# An antibody interface on a Bathyarchaeota DUF1922 protein

The binder covers a helix near the target's C-terminus and the strands beside it, a surface where small and hydrophobic side chains lie among many arginines and lysines. The target is a DUF1922 domain-containing protein from Candidatus Bathyarchaeota archaeon, and the binder is an antibody Fv. All structures and binding changes here come from computation, and none has been checked by measurement.

Target sequence: MKASSRKRYGIFRCRKCGGFNLAQLNFKTKTCPYCGARNSLSKVKFLAYASTWRAASEAVRRLKRLNK

Starting Fv: VH: QVQLLESGGKLVKPGGSLRLSCAASGFTFSNFHMIWIRQAPGKGLEWISYIKHDGSRKIYADSLMGRFTISRDNAKNSLYLQMNSLRTEDTAVYYCARDLIQVGPAWDPDDYGQHWGQGTLVTVSS VL: DIVMTQSPLSLPVTPGEPASISCRSSQSLLLDSGVSALEWYLQKPGQSPQLLIYLTEVLISGVPDRFSGSGSGTDFTLKISRVEAEDAGVYYCMQSLQYPYTFGGGTKVEIK

Computed backbone of the complex, before any changes:
Amino acid sequence: MKASSRKRYGIFRCRKCGGFNLAQLNFKTKTCPYCGARNSLSKVKFLAYASTWRAASEAVRRLKRLNK
Amino acid sequence: QVQLLESGGKLVKPGGSLRLSCAASGFTFSNFHMIWIRQAPGKGLEWISYIKHDGSRKIYADSLMGRFTISRDNAKNSLYLQMNSLRTEDTAVYYCARDLIQVGPAWDPDDYGQHWGQGTLVTVSS
Amino acid sequence: DIVMTQSPLSLPVTPGEPASISCRSSQSLLLDSGVSALEWYLQKPGQSPQLLIYLTEVLISGVPDRFSGSGSGTDFTLKISRVEAEDAGVYYCMQSLQYPYTFGGGTKVEIK
């Protein structure tokens, strides 16, 4: 049971609403928490990958700092 | 595709002034914070200035000692660097870049990552 | 200013072999989240720099997964598991904890 430590999480934008989503890459889909659309992870365009949820979450926070 | 094109680099005598421009295309320029980075010949990279997407916040490296001014014109998709009181140590290739990882609004799905221009050379010499 | 120190200055590597680059900061780069604000860039010959790794370990899409970043606080490493010819260039670390952002002195990777 050895997942790659470099790529456990991916960051993408929901195909319907464009909201930033974090997904565990061992799943096949991610339901967007903003609009409810189900995104197939094989069809989304990932922006970046992280080995920890903490790093992925911090990356998303920084992506949203257009208002700072 | 995202493009950034710097211009205005040339030979200037110490004490002179020069204005650099950076033309942006292929993305919604007004959504992005922008930076200038320079690289002296044969040397490493130096971050020098930042401007917020709406121009409301500007930050400068202390090494500039107040001699440079960053500005932007969102209607013209242009970023500027006004350089005054130039010194020989300001000799460098100057890059404009989108600030550290940003993505545009949802309607621009390919508008992500950090992009740099090709650079423009400023030479400060007697 | 935060001083960033890289080693080695030059790194000749045979294709297919691993490479490892070290970066040390003069003060901790930890954010409140426990993530360290450390980036890795590659400047290939004749090109502008490109971002490879964000926040110590976040791999930018389009960057080959043979690249990985690790470390925390003040000590950081970029690893290339199997170096390819296209990996040649100068690698820079950068801290993004506080302005002014500052770069390491660079590590030149040469393919032999």

Numbering runs sequentially along each chain rather than following an antibody scheme. At the start, the light chain lies against the target helix from Arg54 to Arg62 and makes backbone hydrogen bonds with target Leu47 and Tyr49. Heavy-chain CDR3 reaches target Arg13, Phe20, Lys45, Leu63 and Leu66. Each mutant is built on the best design so far and compared with it.

## Light-chain CDR1 and the heavy-chain CDR3 tip

Changing light-chain valine 35 to alanine is predicted to weaken binding, and the valine stays. In CDR1, it rests against target Arg54 and Glu58, whereas alanine reaches only Glu58. The branched side chain probably helps by covering the nonpolar stems of both charged residues.

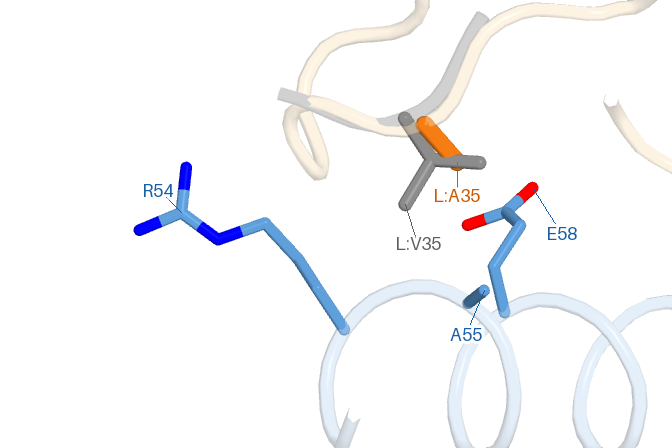
Light-chain valine 35 to alanine near target Arg54, Ala55 and Glu58, with the old side chain gray, the new one orange and the target's residues blue. Each close-up shows one of several predicted models, with close polar atoms joined by dashes; a bond that most other predictions lack is treated as absent in the text.

With heavy-chain proline 105 to glycine, predicted binding is about the same, and proline is retained. This CDR3 residue only grazes target Arg13, and glycine makes no lasting contact. Heavy-chain Gly104 loses its hydrogen bond to Arg13 while Leu100 and Ile101 of that chain gain hydrophobic contacts, changes that may offset each other.

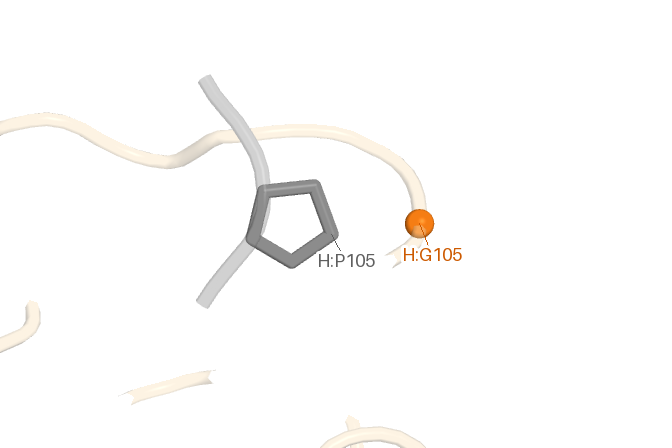
Heavy-chain proline 105 to glycine, with the old binder laid onto the new pose and no target residue near enough to draw.

## Light-chain CDR2 and the Lys45 edge

The mutant carrying light-chain leucine 55 to aspartate scores far below the best design so far and is dropped. In CDR2, the leucine lies across target Glu58, Ala59 and Arg62. Aspartate forms a salt bridge with Arg62 but gives up the other two contacts. The ion pair apparently cannot make up for the lost hydrophobic cover, and nearby Glu58 may repel the new charge.

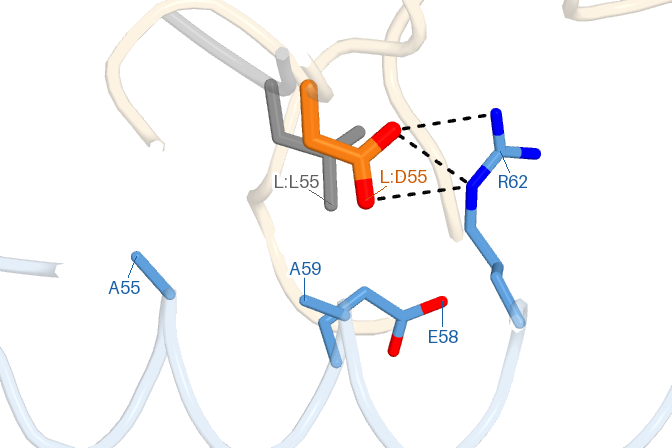
Light-chain leucine 55 to aspartate, with target Ala55, Glu58, Ala59 and Arg62.

Predicted binding is also much weaker with light-chain glutamate 57 to proline, so glutamate remains. It hydrogen-bonds to target Ser51 and Thr52 in the loop leading into the helix, and touches Ala55. Proline keeps only the Ala55 contact. Losing those hydrogen bonds is a likely cause, although the ring may also strain the CDR2 backbone.

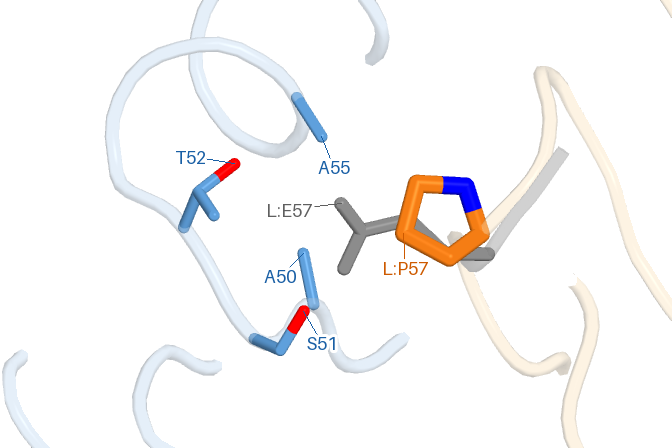
Light-chain glutamate 57 to proline, with target Ala50, Ser51, Thr52 and Ala55.

Heavy-chain aspartate 110 to glutamate leaves predicted binding essentially unchanged and is not adopted. The CDR3 aspartate forms a salt bridge with target Lys45, which the longer glutamate merely brushes. Heavy-chain Trp107 gains a contact with target Arg13. Either that compensates, or the salt bridge is worth little.

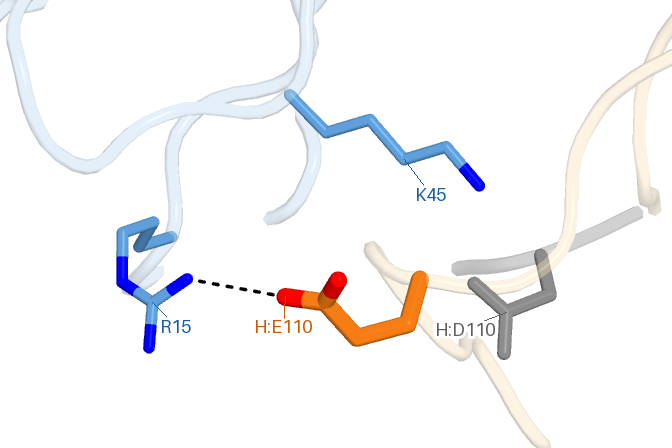
Heavy-chain aspartate 110 to glutamate, with target Arg15 and Lys45.

Replacing light-chain valine 58 with phenylalanine is predicted to weaken binding greatly, and valine is kept. It sits against target Ala55 and Ala59, whose small side chains let CDR2 approach the helix closely. The mutant cannot be placed reliably on the target, so its contacts are unknown, but the ring is plausibly too large.

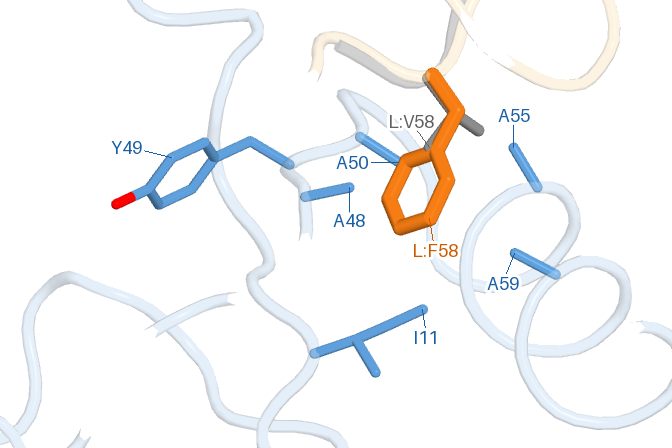
Light-chain valine 58 to phenylalanine, with target Ile11, Tyr49, Ala55 and Ala59.

Light-chain leucine 55 to tryptophan likewise scores far below the best design so far and is discarded. No dependable model of the complex emerges to compare with leucine's fit over target Glu58, Ala59 and Arg62. Since tryptophan is also hydrophobic, the result suggests that size and shape matter here as well.

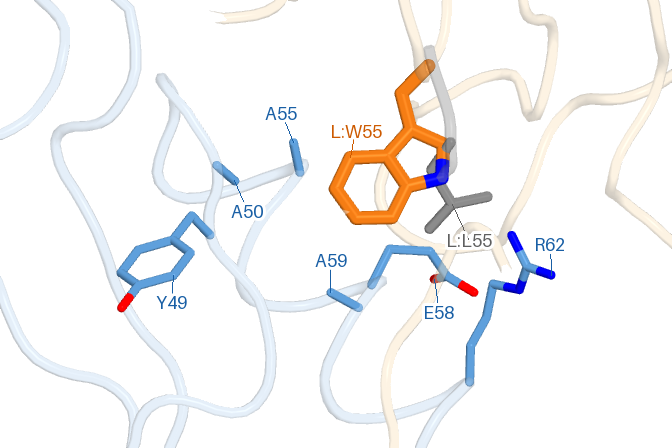
Light-chain leucine 55 to tryptophan, with target Ala55, Glu58, Ala59 and Arg62.

## Loops facing Arg54, Arg13 and Leu66

For light-chain glycine 34 to histidine, predicted binding hardly moves, and glycine stays. The CDR1 glycine makes only glancing contact with target Arg54, while histidine settles against it. There seems to be room for a ring, but the added contact brings no evident benefit.

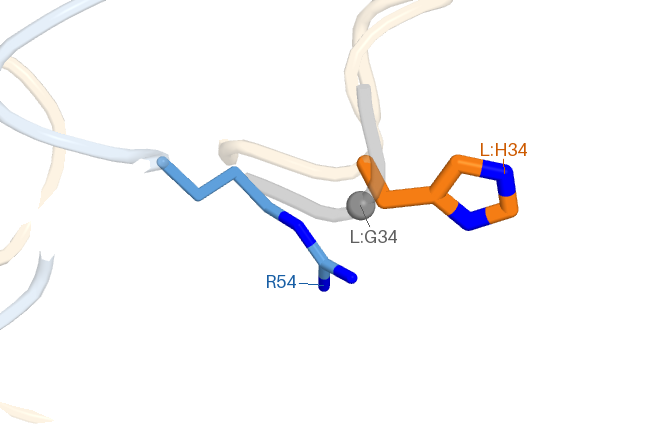
Light-chain glycine 34 to histidine, with target Arg54.

Heavy-chain tyrosine 112 to aspartate is predicted to strengthen binding, and this mutant becomes the best design so far. The CDR3 tyrosine hydrogen-bonds to target Lys45 and lies against Lys45 and Leu47. Aspartate keeps the Leu47 contact and forms a salt bridge with target Arg13, a natural partner for a carboxylate.

The surrounding contacts shift too. Heavy-chain Leu100 and Ile101 add contacts with target Phe20, Leu63 and Leu66, while heavy-chain Asp110 loses its salt bridge to Lys45 and Gly104 its hydrogen bond to Arg13. The gain may reflect both the new ion pair and a better-seated loop.

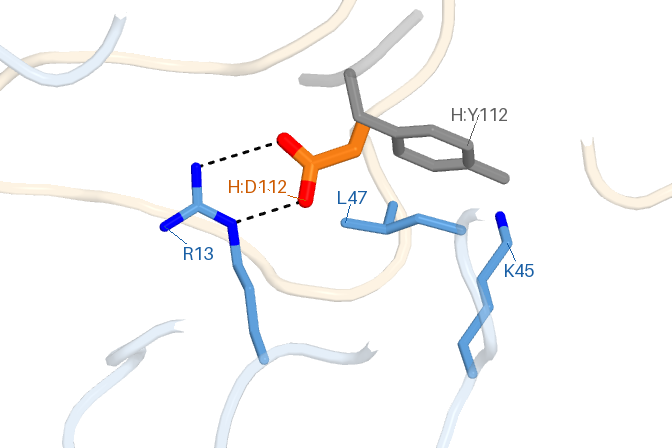
Heavy-chain tyrosine 112 to aspartate, with target Arg13, Lys45 and Leu47.

Predicted binding is stronger again with heavy-chain isoleucine 101 to valine, which is carried forward alongside Asp112. Isoleucine touches target Phe20, Leu63, Leu66 and Asn67. Valine, one carbon smaller, keeps the three hydrophobic partners and leaves Asn67. Heavy-chain His33 and Asp99 now pack against target Leu66, and heavy-chain Val103 against target Lys68, so the trim may let the helix end nestle closer.

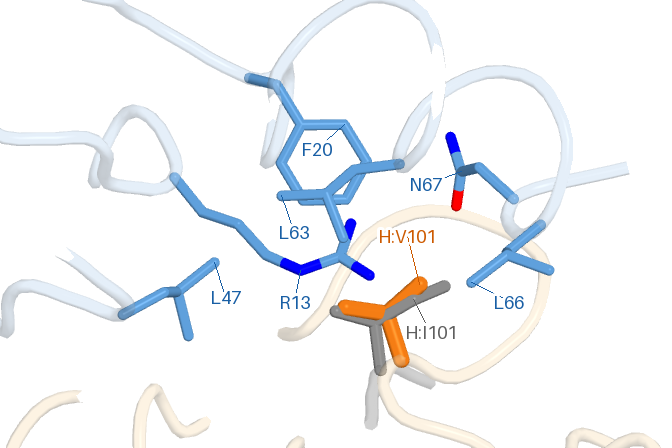
Heavy-chain isoleucine 101 to valine, with target Phe20, Leu63, Leu66 and Asn67.

The mutant with heavy-chain alanine 106 to glycine scores level with the best design so far and is set aside. Removing the methyl group ends this CDR3 residue's contact with target Arg13. Neighboring heavy-chain Trp107 moves into contact with the arginine, perhaps standing in for it.

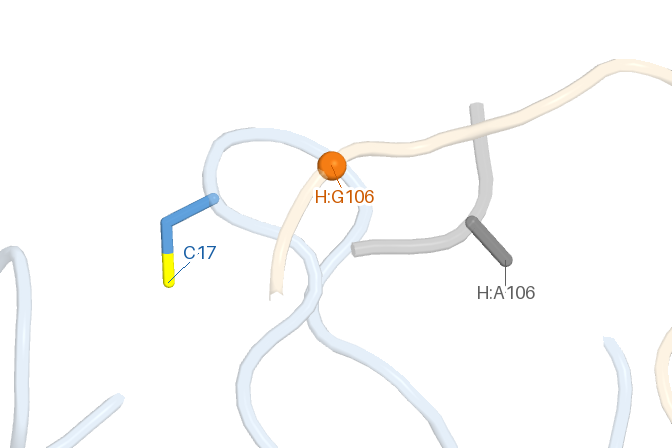
Heavy-chain alanine 106 to glycine near target Cys17, with the old binder laid onto the new pose.

Heavy-chain aspartate 99 to alanine makes no appreciable difference to predicted binding, and aspartate is retained. It touches target Leu66 from the base of CDR3, a contact alanine does not maintain. A carboxylate probably gains little from a leucine, and a new hydrogen bond from the heavy-chain Gln102 backbone to target Asn67 may cover any loss.

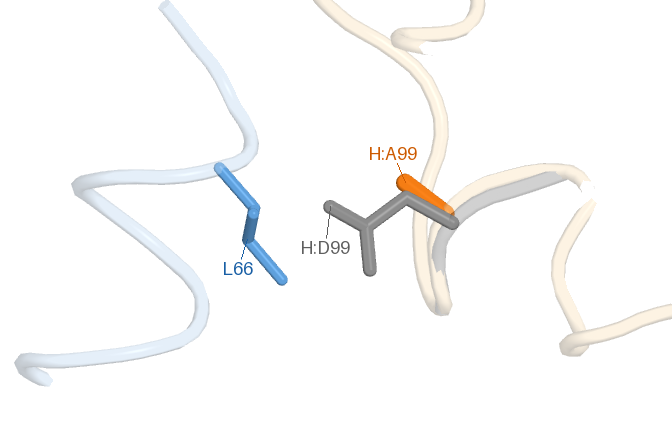
Heavy-chain aspartate 99 to alanine, with target Leu66.

## Charged residues on the helix and beside the strands

Light-chain serine 33 to glutamate is predicted to weaken binding, so serine remains. Its hydroxyl hydrogen-bonds to target Glu58 from CDR1. Glutamate loses that bond and only skims Arg54 and Glu58, probably because two carboxylates repel. Contacts also shift across the interface, with heavy-chain His33 and Asp99 no longer packing against target Leu66.

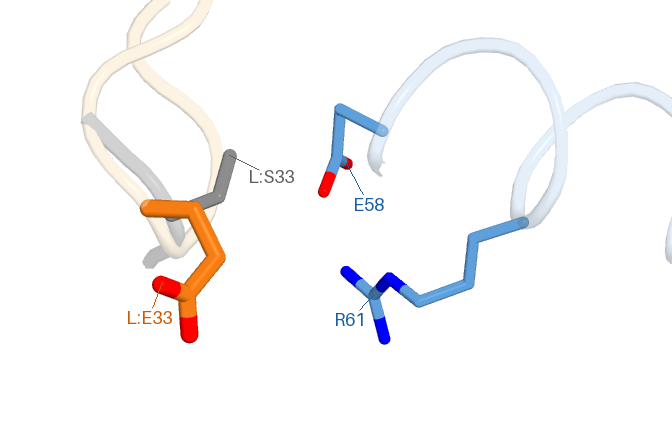
Light-chain serine 33 to glutamate, with target Glu58 and Arg61.

With light-chain leucine 55 to tyrosine, predicted binding is far weaker, and leucine again stays. Tyrosine still meets target Glu58 and Arg62 but misses Ala59, and several heavy-chain contacts with the target's C-terminal end disappear. Aspartate misses Ala59 too, and tryptophan gives no trustworthy placement. Together they suggest that this spot needs a medium-sized aliphatic side chain able to reach the alanine.

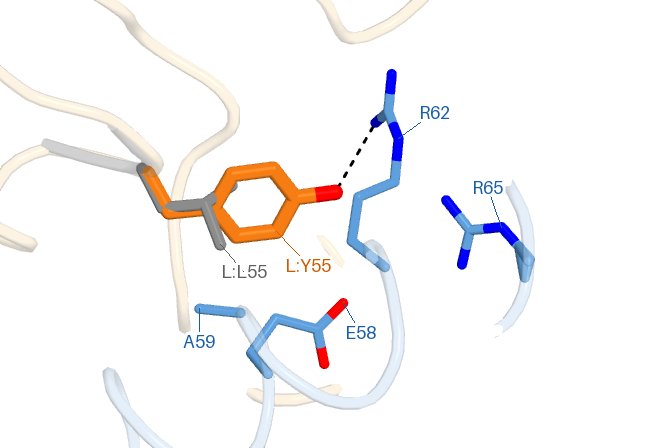
Light-chain leucine 55 to tyrosine, with target Glu58, Ala59, Arg62 and Arg65.

Heavy-chain aspartate 110 to asparagine scores about the same as the best design so far and is not taken up. By now the aspartate only just reaches target Lys45, and asparagine has no persistent partner. As both lengthening and neutralizing the side chain are tolerated, it appears to contribute little.

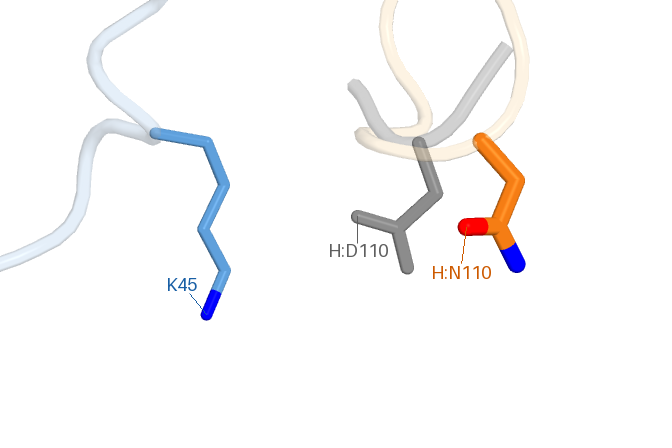
Heavy-chain aspartate 110 to asparagine, with target Lys45.

## The resulting interface

The best design overall carries two heavy-chain replacements, tyrosine 112 to aspartate and isoleucine 101 to valine. Its predicted binding is much stronger than that of the starting Fv, and its interface is modelled with confidence.

Final Fv: VH: QVQLLESGGKLVKPGGSLRLSCAASGFTFSNFHMIWIRQAPGKGLEWISYIKHDGSRKIYADSLMGRFTISRDNAKNSLYLQMNSLRTEDTAVYYCARDLVQVGPAWDPDDDGQHWGQGTLVTVSS VL: DIVMTQSPLSLPVTPGEPASISCRSSQSLLLDSGVSALEWYLQKPGQSPQLLIYLTEVLISGVPDRFSGSGSGTDFTLKISRVEAEDAGVYYCMQSLQYPYTFGGGTKVEIK

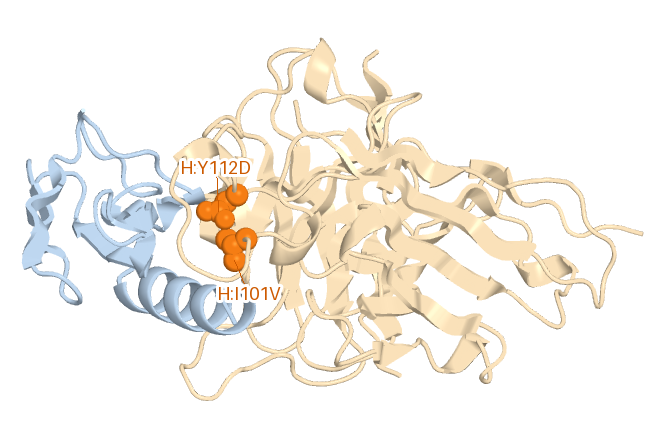
The whole final complex, with the target pale blue, the binder pale orange and the side chains that differ from the start as orange spheres.

On the target helix, the predictions favor compact aliphatic side chains: light-chain Leu55 and Val58 over Ala59, and light-chain Val35 against Arg54 and Glu58. They also favor hydrogen-bonding partners at light-chain Glu57, facing target Ser51, and light-chain Ser33, facing target Glu58. In the heavy chain, they prefer a short acid at 112 to pair with target Arg13 and valine at 101 against target Phe20, Leu63 and Leu66.

Light-chain 34 and heavy-chain 99, 105, 106 and 110 tolerate the replacements tried, without predicted gain. The changes to avoid, according to the predictions, all lie in the light chain: aromatic rings at 55 or 58, acids at 33 or 55 near target Glu58, proline at 57, and trimming 35 to alanine.